Designing a minibinder against a bacterial universal stress protein

This site on a bacterial universal stress protein poses a mixed chemical problem: a strand edge offers backbone hydrogen bonds, while beside it lies a greasy patch rimmed with charges. The structures and binding effects here are all computed, and would need experiments to confirm them.

Target: MFKHILLPTDGTALSQSAIAKGIEFAKSIGARVTGLHVAPEFEPIAYDGLMPVDPITDEQFAEEVRARGMTYLAAIERAAQEAGVPCETVFTTGHHPFEVIIRTAQERGCDLIVMASHGRRGIASLLLGGETMRVLTHTKIPVLVFR

Starting binder: QREVIYKNDNYEITADDEDIFVVLKAPGFELVVIKFKKRRLLDEDGNILEDLQEILDFLLSLILKNR

Folding the sequences together gives this model.
Amino acid sequence: MFKHILLPTDGTALSQSAIAKGIEFAKSIGARVTGLHVAPEFEPIAYDGLMPVDPITDEQFAEEVRARGMTYLAAIERAAQEAGVPCETVFTTGHHPFEVIIRTAQERGCDLIVMASHGRRGIASLLLGGETMRVLTHTKIPVLVFR
Amino acid sequence: QREVIYKNDNYEITADDEDIFVVLKAPGFELVVIKFKKRRLLDEDGNILEDLQEILDFLLSLILKNR
Repeated sequence: MFKHILLPTDGTALSQSAIAKGIEFAKSIGARVTGLHVAPEFEPIAYDGLMPVDPITDEQFAEEVRARGMTYLAAIERAAQEAGVPCETVFTTGHHPFEVIIRTAQERGCDLIVMASHGRRGIASLLLGGETMRVLTHTKIPVLVFR
Repeated sequence: QREVIYKNDNYEITADDEDIFVVLKAPGFELVVIKFKKRRLLDEDGNILEDLQEILDFLLSLILKNR
């Protein structure tokens, strides 16, 4: 029986729809959920001998990215609260969201990952957007995918 | 290389060397898939793994709800 479900969001309507279904599943089985948003890593601007144009602009960009991610996570918290499902959220950064997703599932003791996919059915097989496919192929825990 | 090992009007089950994929074919869903480790299909008593049954029951309830 699943007890702790990871719900990654990229802020799209498709990911939030998959999250709504994942929360409904968690409610039906008495599981708790962790919402996750992976933002791009902040990279310092490389300079070629010129004065920095605006180091505050880089920090303002990072703050805007974080604020947007918090909005996505707040939507997950609200949906879980309305369903009576225990919820926590995680904001983190990474170059490769699939690695962060797998690492977070391990660190938080998640036993299921619920994801959306933006991809189309391709070859005779699956599916799927590149990040979803990378999660599917690299994780050892079950993954449920909606499209 | 993945191969189809079971298929009916509602489900298609495929497998590769390590993993089992259950693909739901239902009106109202473009795609629903769940992946499991192949060695975890049955428990030690030969029954269907409880986690798979939980997910299948949930997916079926979503289909009926959309009717």

The binder's fourth strand pairs with target V143 and V145, and its helix lies across target F2, F25, L144 and F146. Each variant is compared with the parent, meaning the best design so far.

The short version for R2V with I34Y: much worse predicted binding. In the parent, loop residue R2 touches target L126 and strand residue I34 rests on target L144. The variant has no reliable placement. Tyrosine may crowd the strand pairing, though R2V could contribute.

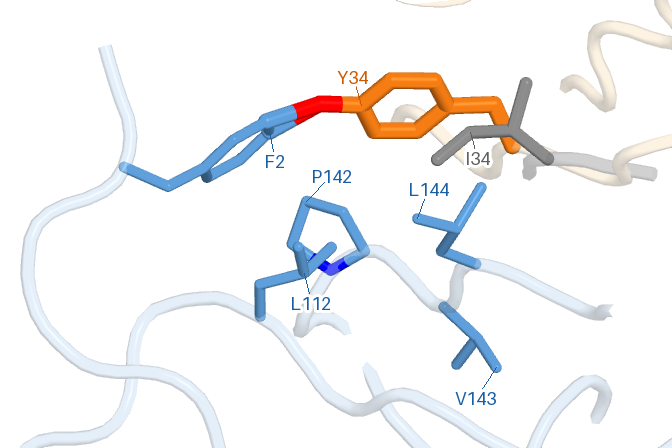
I34Y, with the old side chain gray, the new one orange, and target residues including F2 and L144 blue. Here and below, any dashes link polar atoms that lie close in one sampled model; the text follows the consensus of the predictions, so the two can differ.

L31P with L62I on the target: probable severe impairment, with no dependable pose. Loop residue L31 makes a backbone hydrogen bond to target R147, and helical L62 meets target K21. Proline lacks an amide hydrogen, which may matter while the parent uses that bond.

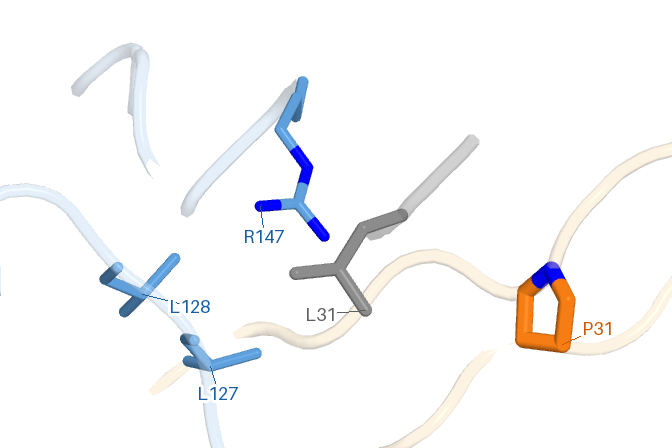
L31P overlaid on the parent's pose, near target L127, L128 and R147.

Introducing F21R and I34M is predicted to lower binding sharply. These strand positions originally cover target L126 and L144, respectively, and no convincing complex emerges afterward. A charge beside leucine, or a flexible chain replacing a branched one, could spoil the fit.

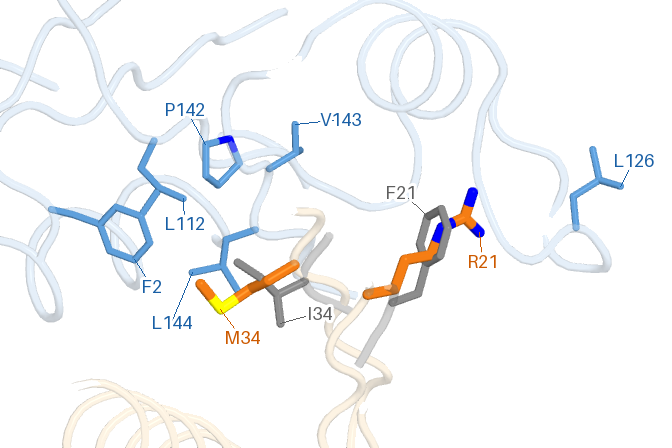
I34M and F21R with target L126, P142 and L144.

After L31P and D51E, the expected affinity is far lower and the pose uncertain. Besides the proline's threat to the loop hydrogen bond, lengthening helical D51 may disturb its bond to the target M1 backbone and its fit against target F2.

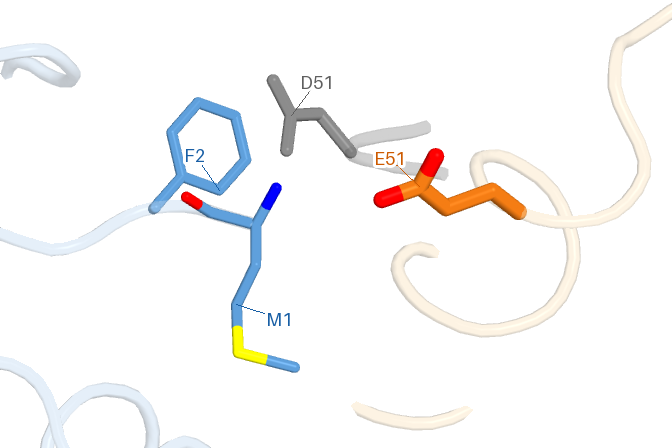
D51E overlaid on the parent's pose, beside target M1 and F2.

The short version for V33I, K37P, E54R and F58G: worse expected binding. In the parent, V33 meets target L126 and V145, K37 touches target K140, and both helix residues lie against target F25. No trustworthy pose remains. Glycine strips away packing and suits helices poorly, making it a plausible culprit.

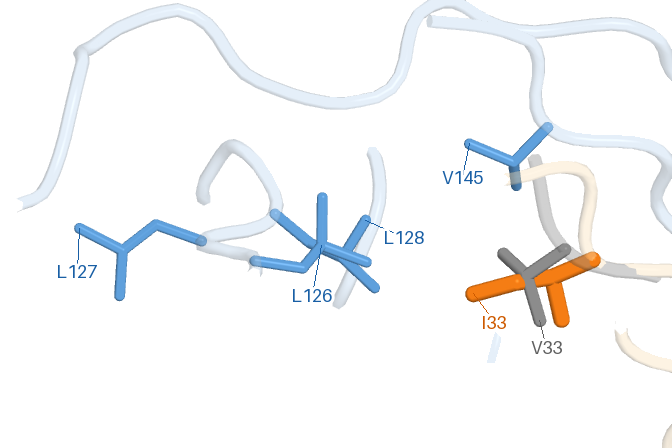
V33I with target L126 and V145.

R2P, V33L, L62Q and K65E on the target: probable heavy impairment. Binder K65 starts in a salt bridge with target E24, so glutamate could bring repulsion. The other replacements alter side chains touching target L126 and K21, and without a settled pose I cannot apportion blame.

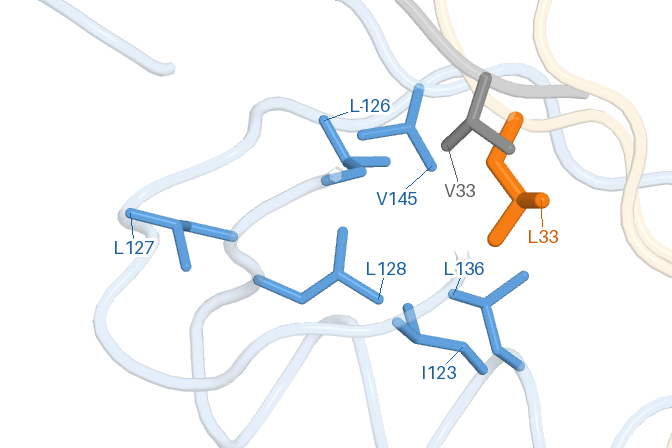
V33L with target L126, L136 and V145.

Introducing F29M and K35E is expected to lower binding greatly, leaving no clear docking. Loop residue F29 originally touches target K21, while strand residue K35 hydrogen-bonds to the backbone of target L136 and T139. Glutamate cannot donate to carbonyls as lysine does, which may explain the loss.

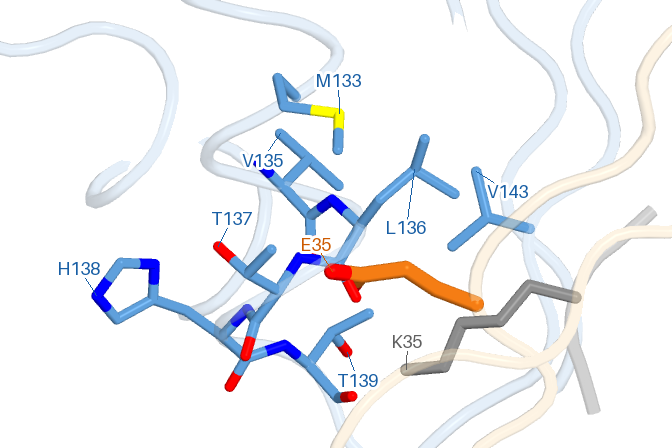
K35E overlaid on the parent's pose, near target L136, T139 and V143.

After F29K, L31A, K37Q and I55P, the predicted affinity is much lower and the placement unresolved. The parent's I55 nestles among target F2, F25 and L144, and proline there probably distorts the helix. Contacts with target K21, R147 and K140 are also at stake.

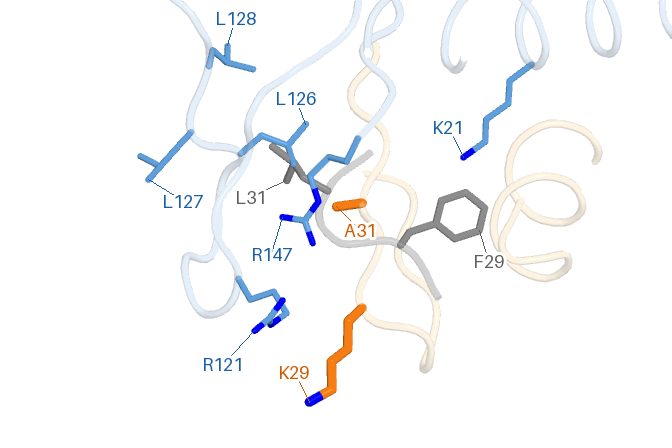
L31A and F29K with target K21 and R147.

The short version for Q1G with F58I: much better predicted binding. Binder position 1 makes no lasting contact either way. At helix position 58, phenylalanine lies on target E24 and F25, whereas isoleucine meets F25 and I29, a plausibly better hydrophobic match.

The binder also shifts, bringing L52 onto target M1 and L59 onto target F25 and L144. It gives up F29's contact with target K21, D51's hydrogen bond to target M1 and L31's backbone bond to target R147. Both replacements carry forward into the new parent.

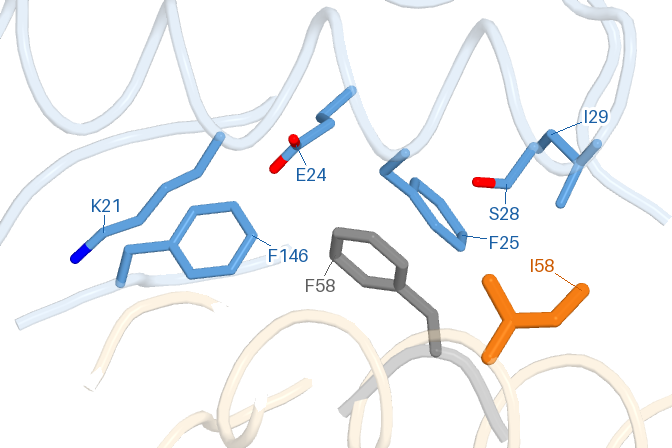
F58I with target E24, F25 and I29.

R39I with I58V on the target: probable impairment. Valine still reaches target F25 and I29 but, being smaller, may fill the space less well. Binder loop position 39 also loses its glancing touch on target M1.

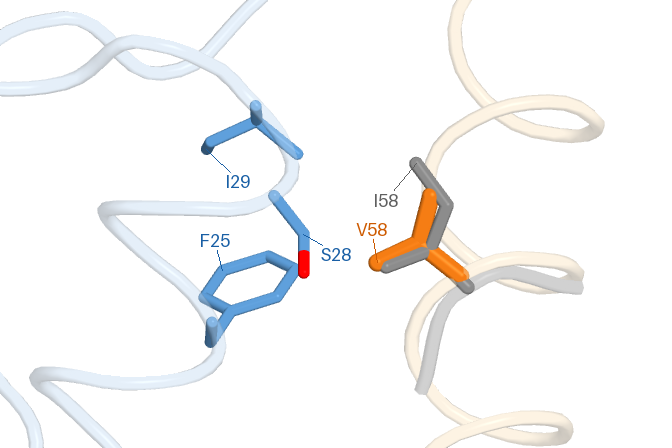
I58V with target F25, S28 and I29.

Introducing E30Q and V32N is predicted to lower binding substantially. The parent's E30 forms a salt bridge with target K21, and V32 covers target F146. The variant sits differently, with Q30 disengaged and N32 bonding to the target L50 backbone. Losing both charge and hydrophobic cover may undermine the original site.

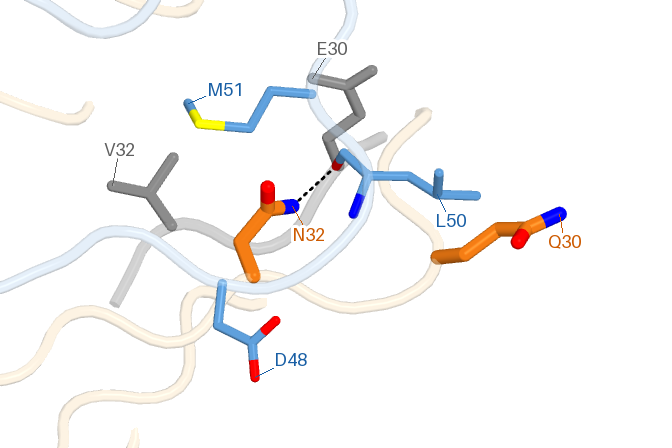
V32N and E30Q near target D48, L50 and M51, with the parent overlaid on the variant's pose.

After E30P, I34A, I58L and L59I, the modelled affinity is far lower, with no credible pose. Proline removes the salt-bridging charge, alanine offers target L144 little to rest against, and the helix replacements reshape the surface facing target F25. Any could contribute.

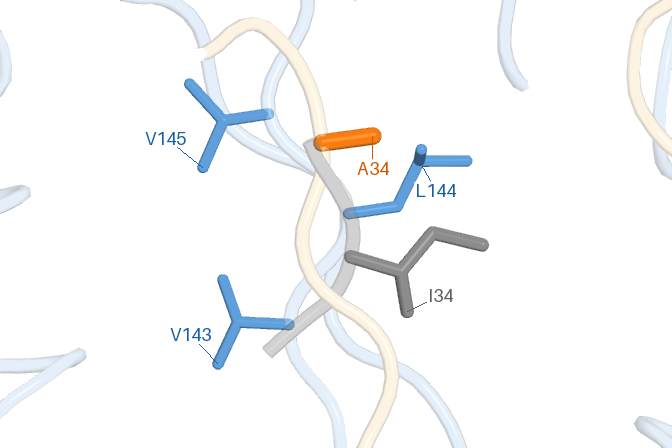
I34A overlaid on the parent's pose, beside target V143, L144 and V145.

The short version for L59A with L62G: binding is predicted to be much weaker. Binder L59 spans target F25, L144 and F146, while L62 covers target E24 and F25. The variant finds no secure placement, plausibly because both truncations hollow out the helix's contact face.

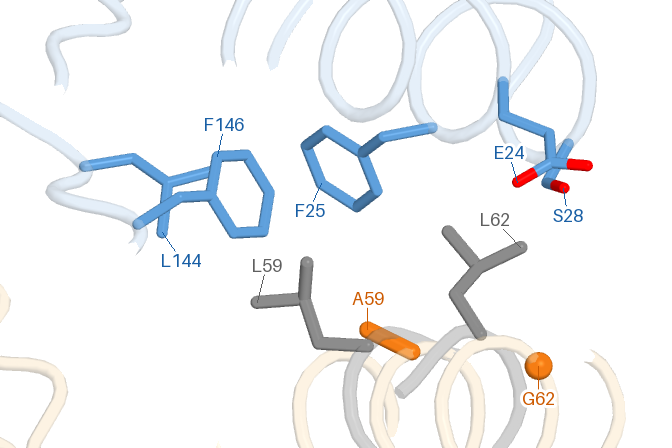
L59A and L62G overlaid on the parent's pose, with target F25, L144 and F146.

L31R, I34V, K37R and K65R on the target: probable impairment. Contacts with target L144, K140 and E24 give way to a different arrangement, where R31, V34, R37 and R65 meet target L50, Y47, I45 and E64, respectively. That relocation obscures the individual effects.

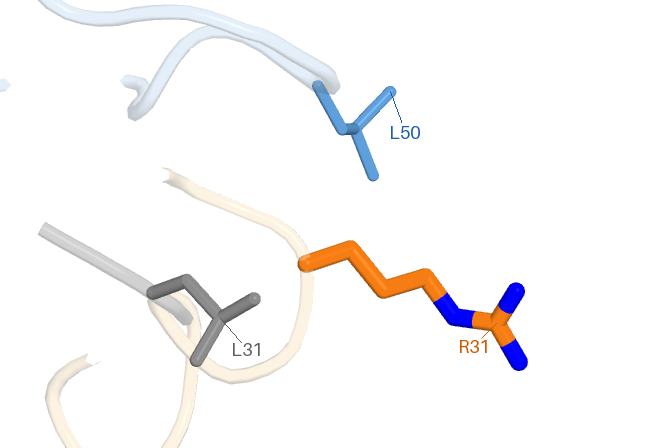
L31R near target L50, with the parent overlaid on the variant's pose.

Introducing F21Y and K65S is expected to lower binding markedly. Position 21 has no steady contact before or after, but serine forfeits the salt bridge to target E24, a reasonable suspect. Binder L52 also leaves target M1, and gains at binder F29, L31 and I34 do not compensate.

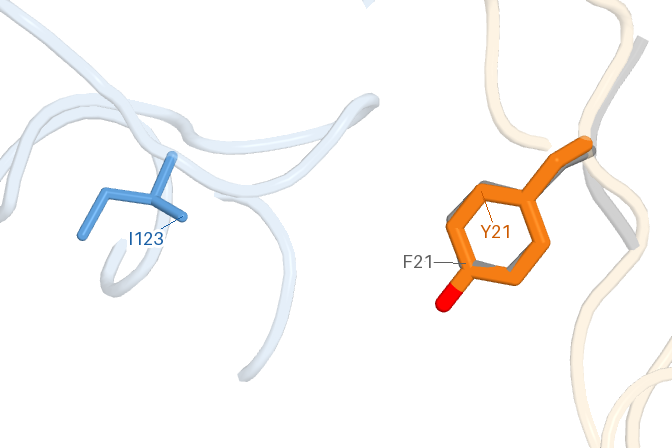
F21Y with target I123.

After R2N, L31I, V32A and I58M, the computed affinity is much lower. N2 stays clear of the target and I31 restores the backbone bond to target R147. However, A32 offers target F146 less surface, M58 trades target F25 for S28, and L52 leaves target M1. Poorer packing may outweigh the recovered bond.

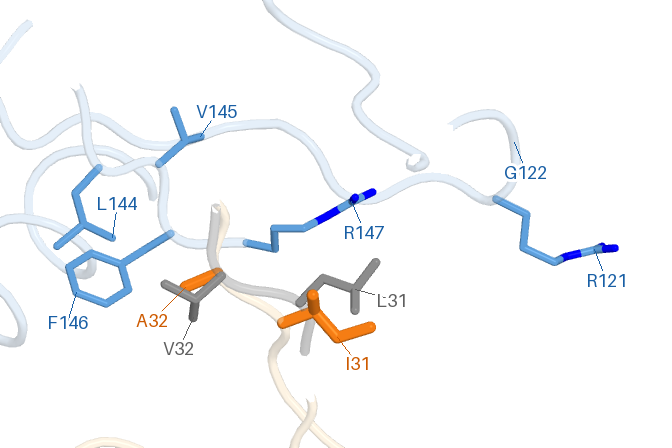
L31I and V32A with target F146 and R147.

The short version for R2M with F21I: worse modelled binding. Neither position holds the target in parent or variant, so direct contacts do not explain it. Elsewhere, binder K35 loses its hydrogen bond to target T139, suggesting an indirect effect.

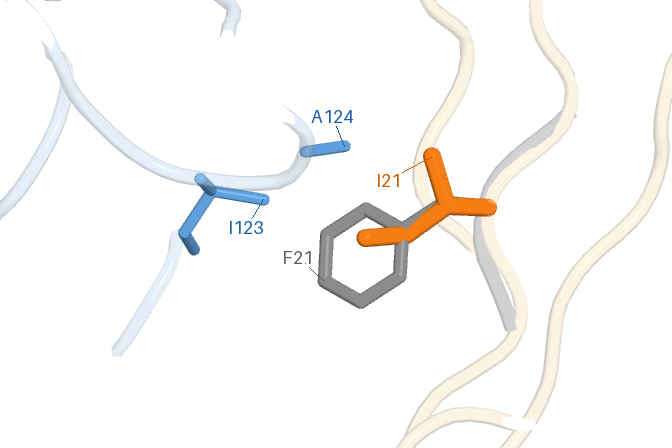
F21I with target I123 and A124.

I34R, K35R, F36W and I58L on the target: probable severe impairment. Along the parent's strand, I34 rests on target L144, K35 bonds to the backbone of target L136, T139 and V143, and F36 fits against target F2 and P142, while helical I58 covers target F25 and I29. The variant cannot be placed reliably. A charge in the greasy patch and bulkier neighbors may disrupt the strand pairing, though no single replacement can be blamed.

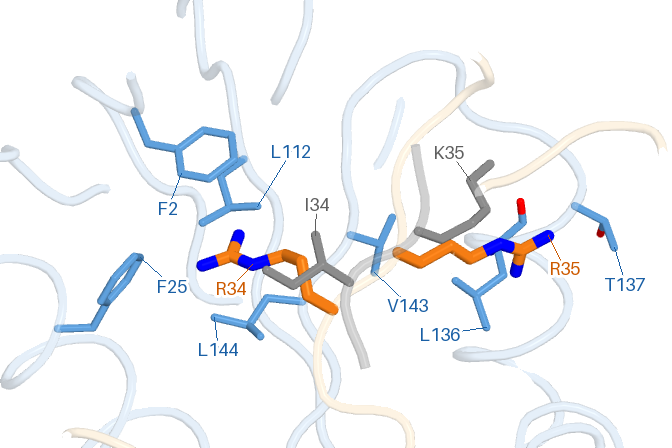
K35R and I34R overlaid on the parent's pose, near target L136, V143 and L144.

Introducing L31P, V33I, E54R and N66H is predicted to raise binding. I33 keeps the backbone bond to target V145 and presents a larger side chain to target L126. Loop residue H66 retains the hydrogen bond to target E24 and adds packing against it. Position 54 stays out of steady contact, and P31 only grazes target R147. Proline is perhaps tolerated because this parent already lacks the backbone bond there. All four are kept, and none can be credited alone.

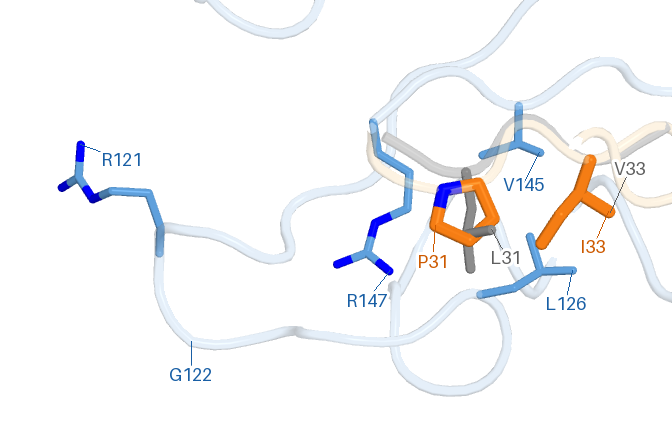
V33I and L31P with target L126, V145 and R147.

That variant is the best overall, predicted to bind far better than the start. It carries Q1G, L31P, V33I, E54R, F58I and N66H.

Final binder: GREVIYKNDNYEITADDEDIFVVLKAPGFEPVIIKFKKRRLLDEDGNILEDLQRILDILLSLILKHR

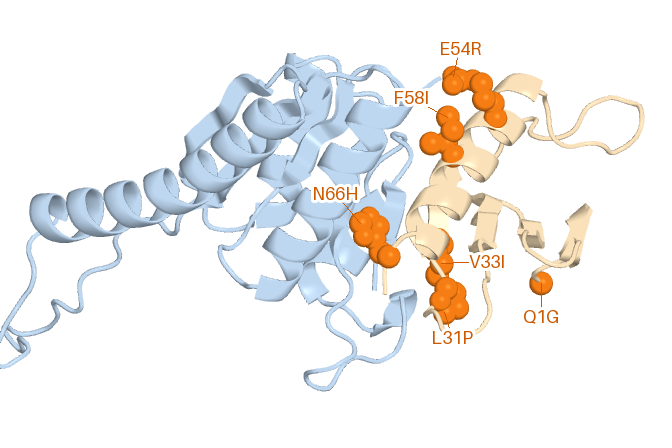
The final complex, with the target pale blue, the binder pale orange and side chains that differ from the start as orange spheres.

The predictions favor a paired strand with closely fitting hydrophobic side chains: V32 on target F146, isoleucine or valine at 33 on target L126, I34 on target L144, and F36 on target F2 and P142. Alongside it, they favor an aliphatic helix face, with L52, I55, I58, L59 and L62 covering the patch around target F25. At the rim, they favor K35 donating to the target backbone, E30 near target R147, and K65 and H66 against target E24.

They argue against shrinking these aliphatic side chains, making them polar, putting glycine or proline in the helix, or removing the positive charge at binder positions 35 and 65, although these lessons come from combined replacements. Context matters too: L31P, V33I and E54R each appear in losing variants and in the best design, so a replacement that fails in one combination may still suit another.